Researcher: The surface this antibody Fv covers on ClpS, the ATP-dependent Clp protease adapter from Sinorhizobium, combines an acidic loop with neighboring helices and small hydrophobic patches.

The target is MSDNDAAAKPKIKTKPKLERPRLYKVMLVNDDYTPREFVVMVLKAVFHMSEETGYRVMMTAHKLGTSVVVVCARDIAESKAKEATELGKEAGFPLLFTTEPEE

The starting design is VH: QVQLQQPGAELVMPGASVKLSCKASGYTFTDAFMHWVKQRPGEGLEWIGEIRVYDGDTNDNQKFKGKATLTVDKSSSTAYMQLSSLTSEDSAVYYCARREGIFYSPDKFDYWGQGTSVTVSS VL: DIQMTQSPSSLSASLGGKVTITCKASQDIHGRLAWYQHKPGKGPRLLIHYATRLQPGIPSRFSGSGSGRDYSFSISNLEPVDIATYYCLQHLRGRTFGAGTKLELK

Backbone model:
């Protein structure tokens, strides 16, 4: 008894929706307490910024309330924001990095 | 001790300008920001802006852009605010206030002057 | 710009009592909120910064709490020296005062 290959009914493919990964912003939040040298140190250590870039990001947060630090995948953004925020907490500062979706 | 000295009153004509002074003592003037705050009679407090004394960099409330200009004279430890094109809306008490520097923000007291009462005659 | 809605606009309370004042921000301010006391003829006096941190020299009967957009300030064991107008201030982006709360004794 031989097998046969009946042609399988082709599956109708719908157009994929936009499927690129949703990216997230890491935001530095301004405060009036954390020393600038400490903020720049964190930006260099966690986000690999130059001193010049770190200072500019810090000053943007001072003037605008928040500053975009990096845009990346959600898991990386959340991990880096948590790491940077914990460095501030360990030093006794209210330093805060948050995440939000890039739109 | 930290003190911020302001003149008690200014009487000015509509359309003129006035330059309000705030003389600081009892701390290193260049290590802090100076803020200015407006209070109209019977109303609340309204932030005008801040100046970083070290280099004169300002952060101004957009509402006061073109109305208020902040400057400092480091040699006399005096901050200034110039109000231009005065109208009755500018009649208010104006306070200067020092914050211990944002860049070196230890937990220190926020200090205020006693305020200057500006009256724009009608 | 960030708006601050402070309530009540005025209140009357008895010596030894407790009062609570609230401020609501138009957006999350992440605890970047201060409380000021203002008496006639004097400059404002900072009581609480970073929503909950009492300034040195301020009695512990003053307290602050809250997060996000919603913040509260309380005075317990009211004394005659507490008669003043009280303001919240956001300092996340620029500075915005609440409209103030005038405290009177009964």
């Amino acid at each position: 008894m031989s097998d046969n290959d009946a042609a399988a009914k082709p599956k109708i493919k719908t157009k994929p929706k936009l499927e690129r990964p949703r990216l997230y912003k890491v935001m530095l939040v301004n405060d009036d307490y954390t020393p600038r040298e400490f903020v720049v140190m964190v930006l260099k250590a966690v986000f690999h910024m130059s001193e010049e870039t770190g200072y500019r990001v810090m000053m943007t947060a001072h003037k605008l309330g928040t500053s975009v630090v990096v845009v990346c995948a959600r898991d990386i953004a959340e991990s880096k924001a948590k790491e940077a925020t914990e460095l501030g907490k360990e030093a006794g500062f209210p330093l805060l990095f948050t995440t939000e979706p890039e739109e | 001790q930290v003190q911020l000295q302001q003149p008690g009153a200014e009487l000015v004509m509509p359309g003129a300008s006035v330059k309000l002074s705030c003389k600081a003592s009892g701390y290193t003037f260049t290590d802090a920001f100076m803020h200015w705050v407006k209070q109209r009679p019977g109303e609340g407090l309204e932030w005008i802006g801040e100046i970083r004394v070290y280099d004169g960099d300002t952060n101004d409330n957009q509402k006061f852009k073109g109305k208020a200009t902040l400057t400092v004279d480091k040699s006399s430890s005096t901050a200034y605010m110039q109000l231009s094109s005065l109208t009755s809306e500018d009649s208010a008490v104006y306070y200067c206030a020092r914050r211990e520097g944002i860049f070196y923000s230890p937990d220190k007291f926020d200090y205020w002057g006693q305020g200057t009462s500006v009256t724009v005659s009608s | 710009d960030i708006q601050m809605t402070q309530s009540p606009s005025s209140l009357s309370a008895s010596l030894g009592g407790k009062v609570t004042i609230t401020c609501k921000a138009s957006q999350d301010i992440h605890g970047r909120l201060a409380w000021y006391q203002h008496k006639p003829g004097k400059g404002p006096r900072l009581l609480i910064h970073y929503a909950t941190r009492l300034q040195p020299g301020i009695p512990s009967r003053f307290s602050g709490s809250g997060s996000g957009r919603d913040y509260s300030f309380s005075i317990s064991n009211l004394e005659p020296v507490d008669i003043a107008t009280y303001y919240c201030l956001q300092h996340l982006r620029g500075r915005t005062f609440g409209a103030g709360t005038k405290l009177e004794l009964k």

Modeller: All structures and binding effects here are predictions, not experimental findings. Numbering is sequential along each chain. Binder residues are marked heavy or light, and unmarked residues are the target's. Each candidate builds on, and is compared with, the best design so far.

Researcher: What do heavy R52Y, G101L and F109K do?

Modeller: Heavy R52 only grazes Y55 and M59, and the other two make no steady contact. Predicted binding is improved, and all three carry forward. In a shifted pose, heavy Y52 hydrogen-bonds to Y55 and lies against M59, heavy L101 meets R36, and heavy F33 and I102 also reach M59. Fuller coverage of the helices probably helps, though no mutation is isolated.

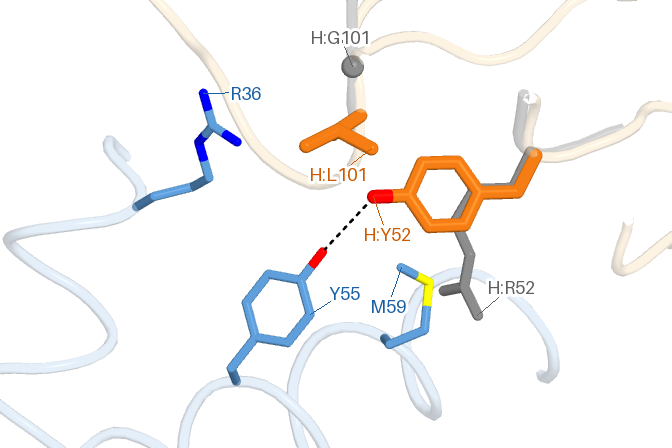
Heavy R52Y and G101L are shown near R36, Y55 and M59, with old side chains gray, new ones orange and target residues blue. Throughout, dashed lines are the polar contacts of just the one model drawn; only those that persist from model to model count as bonds in the text.

Researcher: And heavy T58G with light R32F?

Modeller: Heavy T58 brushes K63, while light R32 salt-bridges D31 and hydrogen-bonds to the N30 and P94 backbones. The pair is strongly disfavored by the calculation, and no reliable pose emerges. One plausible cause is that a phenyl ring cannot supply those hydrogen bonds.

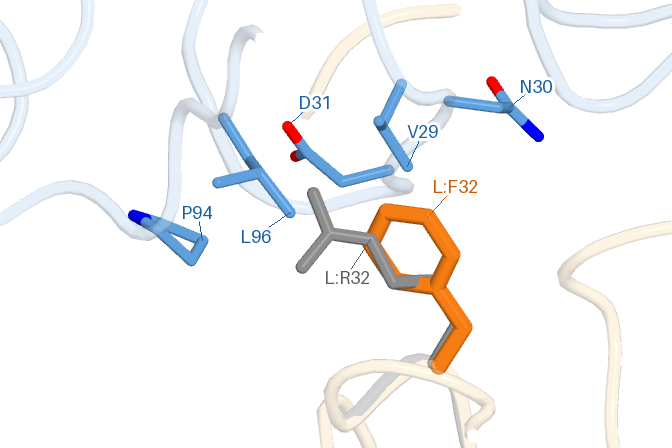
Light R32F is overlaid on the earlier pose beside N30, D31 and P94.

Researcher: What about light L92F and R93N?

Modeller: In CDR-L3, light L92 bonds to N30 through its backbone and rests on G65, while light R93 covers L64 and G65. Predicted binding is greatly reduced, with no dependable placement. The ring may fit poorly against G65, but either mutation could contribute.

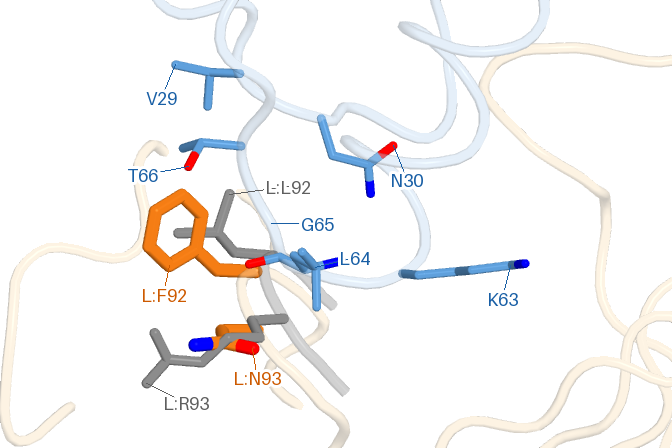
Light L92F and R93N appear with N30, L64 and G65.

Researcher: How do heavy Y104G and light R32K fare?

Modeller: Heavy Y104 contacts Y33 and shares a backbone hydrogen bond with T34; light R32 holds N30, D31 and P94. This candidate underperforms in silico. Glycine keeps the T34 bond but loses Y33, and lysine keeps the N30 bond without the P94 bond or D31 salt bridge. Losses at either position might be responsible.

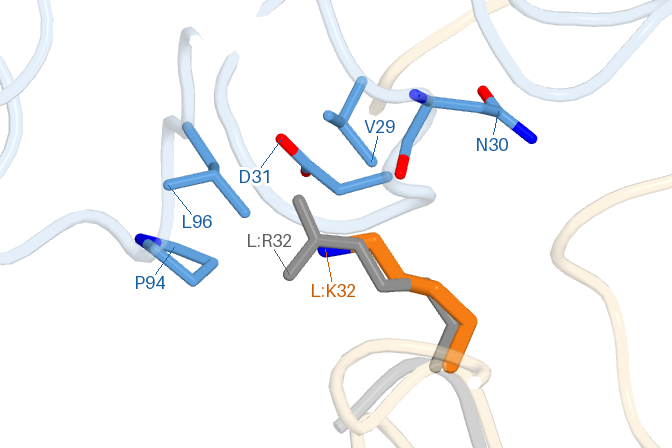
Light R32K is shown beside N30, D31 and P94.

Researcher: What happens with light R53F and L92S?

Modeller: Light R53, in CDR-L2, lies against Y33 and hydrogen-bonds to it; light L92 contacts N30 and G65. The result is a much poorer predicted binder that cannot be placed with confidence. Losing leucine's fit against G65 is a possible reason.

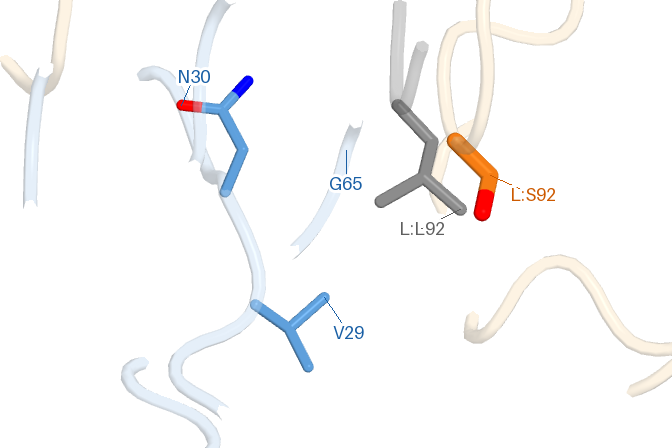
Light L92S appears with V29, N30 and G65.

Researcher: And heavy F33Y with light L92F?

Modeller: Heavy F33, in CDR-H1, sits against M59 and H62, and light L92 against G65. The combination is predicted to impair binding severely, leaving the pose uncertain. Suspicion again falls on replacing the leucine, although the added hydroxyl might also crowd the helix.

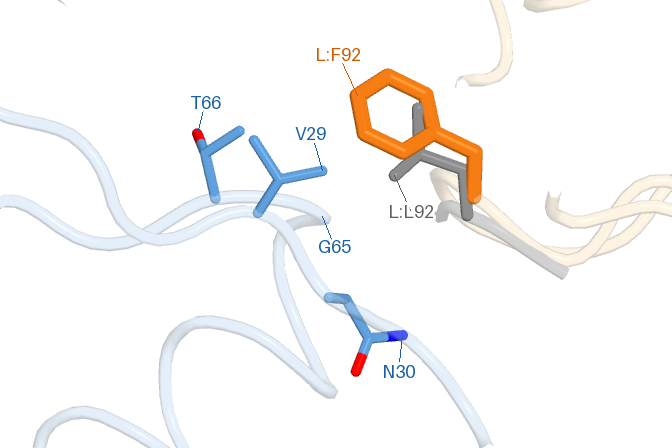
Light L92F is overlaid on the earlier pose near N30, G65 and T66.

Researcher: What of heavy F103Y and light R32N?

Modeller: Heavy F103 nestles among L28, N30, D31, T34, R36, V39 and M58, and light R32 bridges to D31. The calculation favors this candidate, so both mutations stay. The pose shifts, and heavy Y103 hydrogen-bonds to E37. Light N32 keeps the N30 backbone bond, while light Y50 and H91 gain contacts with D31. The D31 salt bridge thus seems dispensable, but with so much packing lost, the contacts do not clearly explain the gain.

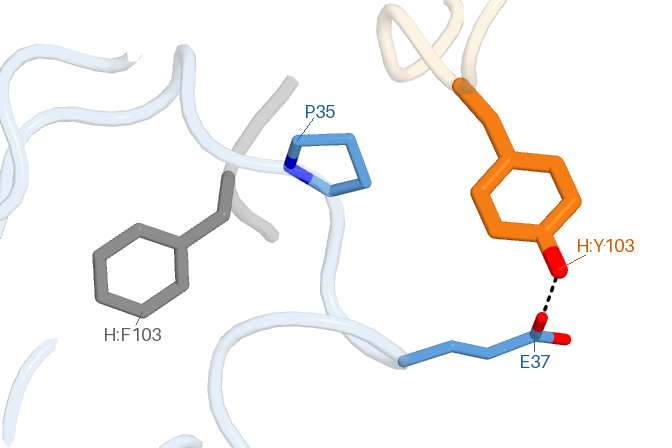
Heavy F103Y is shown near P35 and E37, with the old binder overlaid on the new pose.

Researcher: How about heavy F29S and light H91V?

Modeller: Heavy F29 has no lasting target contact; light H91 hydrogen-bonds to the D31 backbone and, through its own backbone, to N30. The pair outperforms in silico and is retained. Valine keeps the N30 bond and packs against D32, which gains a salt bridge from heavy R99 and a backbone bond from light N32. A better fit around D32 may outweigh the loss of heavy Y103's bond to E37.

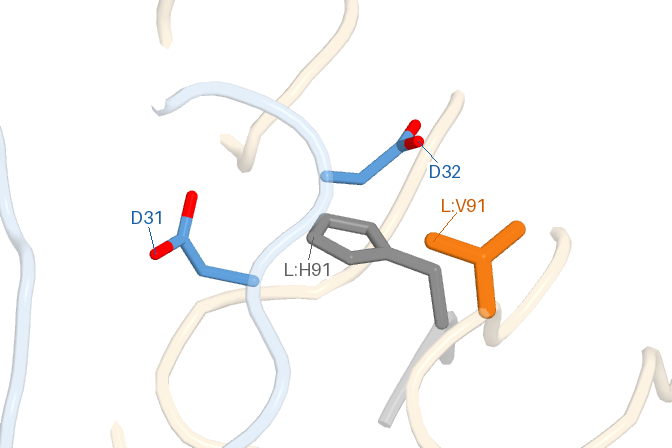
Light H91V appears beside D31 and D32.

Researcher: What do heavy Y52S and light L92Q change?

Modeller: Heavy Y52 now only skims R36 and M59, while light L92 presses on N30 and G65. Predicted binding is sharply reduced. Serine makes little contact, and glutamine keeps the N30 backbone bond but trades the packing for a hydrogen bond to the G65 backbone. This suggests polar bonding cannot replace leucine's nonpolar fit.

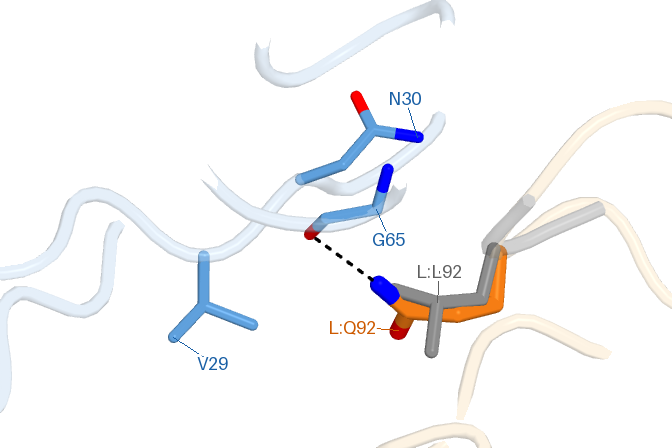
Light L92Q is shown with V29, N30 and G65.

Researcher: And heavy F33S with heavy L101M?

Modeller: Heavy F33 covers M59 and H62, and heavy L101 leans on R36. This is a poorer predicted binder. Serine loses touch with the target, while methionine lies along D32 through P35 instead. Those loop contacts probably cannot make up for removing a ring from the helix.

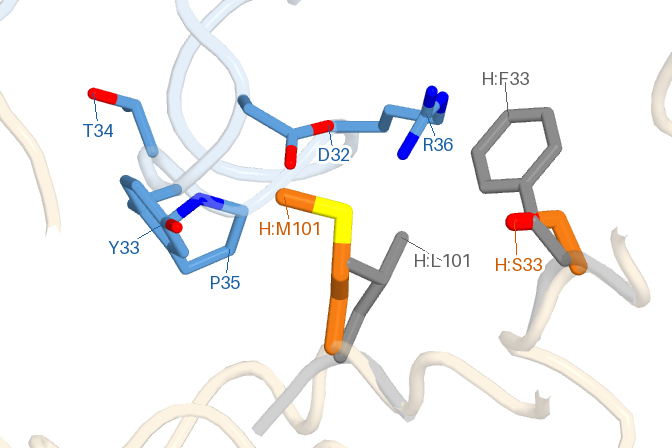
Heavy L101M and F33S appear with D32 through R36, with the old binder overlaid on the new pose.

Researcher: What follows from heavy Y104K and light R53F?

Modeller: Heavy Y104 by now scarcely reaches P35 and E37; light R53 hydrogen-bonds to Y33. The mutations are predicted to improve binding, and both carry forward. Lysine settles against E37, phenylalanine against Y33, and heavy Y103 gains backbone bonds to R36 and E37. Positive charge near an acid and aromatic packing could each help.

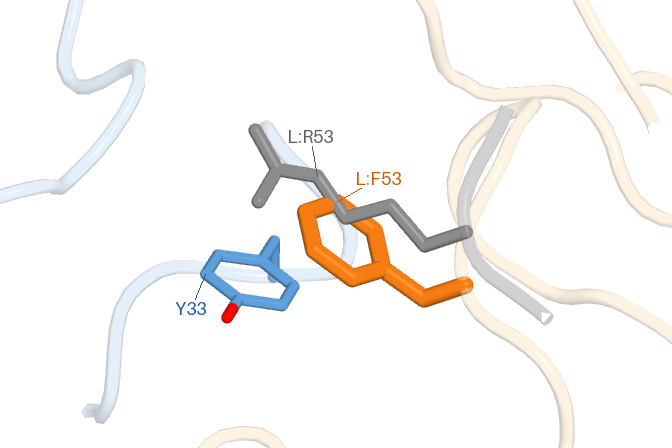
Light R53F is shown beside Y33.

Researcher: What about heavy Y103F and P106N?

Modeller: Heavy Y103 lies along R36 and E37, bonded backbone to backbone, and heavy P106 touches Y33. The calculation disfavors the pair. Phenylalanine moves to P35, asparagine hardly reaches Y33, and heavy K104 loses E37. The hydroxyl or proline's rigidity may help position CDR-H3.

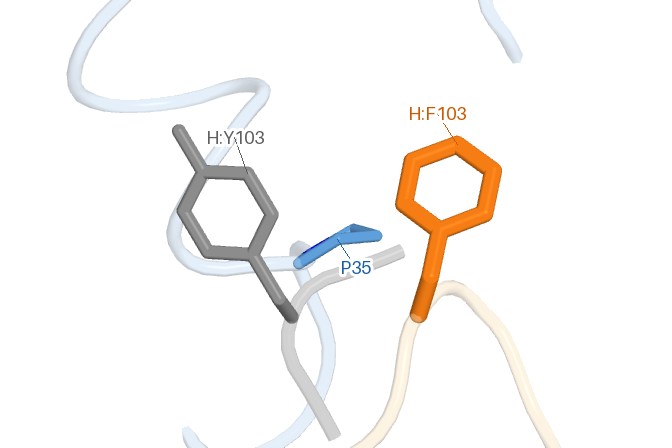
Heavy Y103F appears near P35, with the old binder overlaid on the new pose.

Researcher: And heavy T58I with light R93Q?

Modeller: Heavy T58 bonds to K63 through its backbone; light R93 spans L64 and G65. Predicted binding is essentially unchanged, and neither mutation is kept. Isoleucine preserves the backbone bond and glutamine still meets L64, so arginine's charge appears unnecessary here.

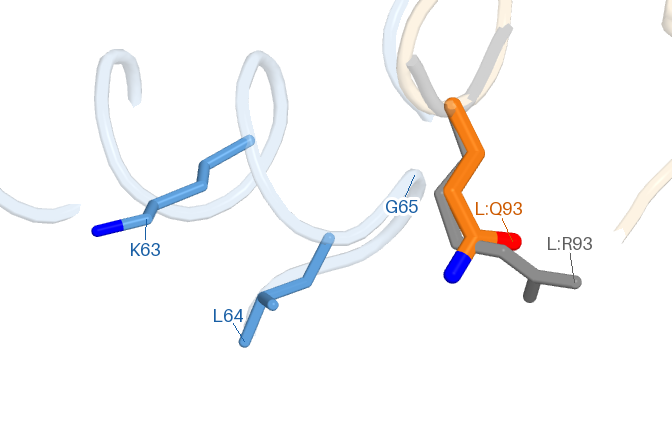
Light R93Q is shown with K63, L64 and G65.

Researcher: How does heavy Y52A fare with light Y50F and F53I?

Modeller: Heavy Y52 engages Y55 and M59, light Y50 contacts D32, Y33 and P94, and light F53 rests on Y33. The trio underperforms in silico. Alanine makes no steady contact, light F50 retains only P94, and isoleucine still meets Y33. Losing either tyrosine's contacts could account for it.

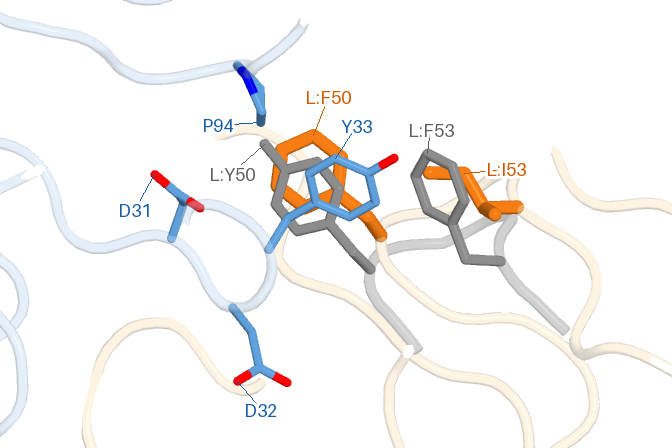
Light Y50F and F53I appear with D32, Y33 and P94.

Researcher: What happens with heavy K108I and light G94S?

Modeller: Heavy K108 salt-bridges D32 and hydrogen-bonds to its backbone; light G94 just brushes K63. This candidate is a far poorer predicted binder. Isoleucine meets Y33 instead, serine has no stable contact, and heavy Y103 loses R36. Depriving D32 of a charged partner is the likeliest cause, though glycine's flexibility may matter too.

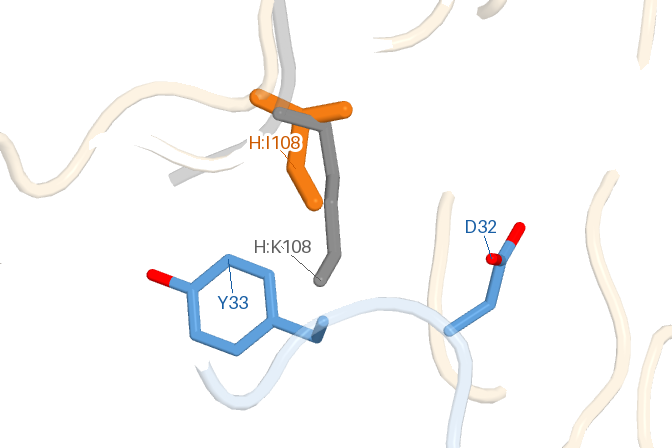
Heavy K108I is shown near D32 and Y33, with the old binder overlaid on the new pose.

Researcher: And heavy F33T and P106L with light R93T?

Modeller: Heavy F33 covers M59 and H62, heavy P106 meets Y33, and light R93 spans L64 and G65. Predicted binding is greatly reduced. Heavy L106 and light T93 keep those partners, the latter adding a K63 backbone bond, but heavy T33 loses contact. The pose shifts, and heavy D31 loses its salt bridge to R36. The missing ring again looks important.

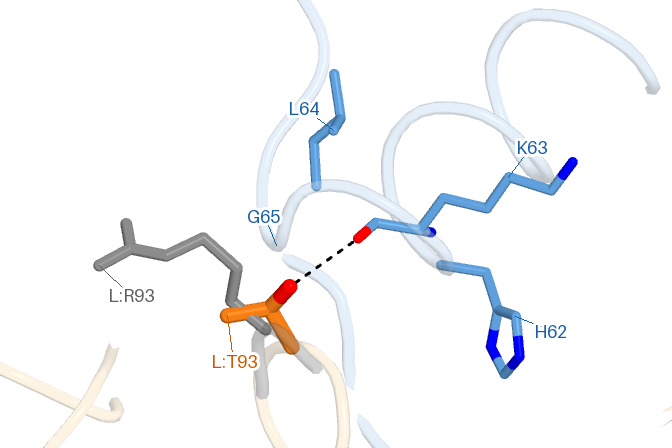
Light R93T appears with H62, K63, L64 and G65.

Researcher: Which design is best overall?

Modeller: It carries heavy F29S, R52Y, G101L, F103Y, Y104K and F109K, plus light R32N, R53F and H91V. It is a far better predicted binder than the start, with a confidently modelled interface.

Its sequence is VH: QVQLQQPGAELVMPGASVKLSCKASGYTSTDAFMHWVKQRPGEGLEWIGEIYVYDGDTNDNQKFKGKATLTVDKSSSTAYMQLSSLTSEDSAVYYCARRELIYKSPDKKDYWGQGTSVTVSS VL: DIQMTQSPSSLSASLGGKVTITCKASQDIHGNLAWYQHKPGKGPRLLIHYATFLQPGIPSRFSGSGSGRDYSFSISNLEPVDIATYYCLQVLRGRTFGAGTKLELK

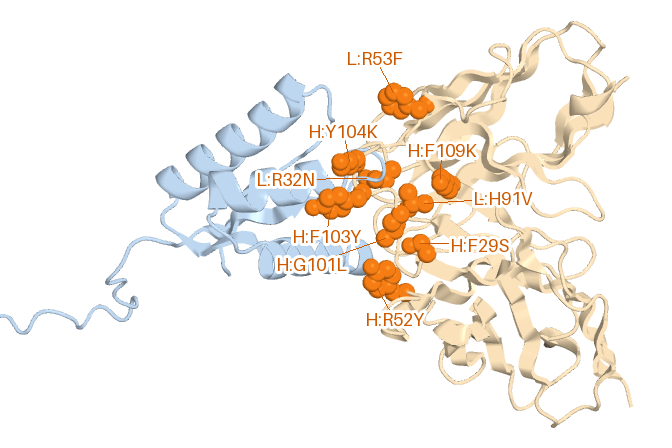
The final complex shows the target in pale blue and the binder in pale orange, with side chains changed from the start as orange spheres.

Researcher: What does this target want from a binder?

Modeller: Mutations come in groups, so individual roles are inferred. At the acidic loop, the predictions favor positive partners for D32, namely heavy K108 and R99, alongside a small hydrogen-bond donor, light N32, and compact light V91. They favor aromatic packing from heavy F33 and Y52 on the helix bearing Y55, M59 and H62, and from light Y50 and F53 around Y33. Heavy L101, Y103 and K104 cover R36 and E37 with aliphatic, aromatic and basic side chains, and light L92 fits against N30 and G65.

The predictions argue against replacing that light-chain leucine with a ring or a polar residue, shrinking heavy F33 or Y52, or removing the charge of heavy K108.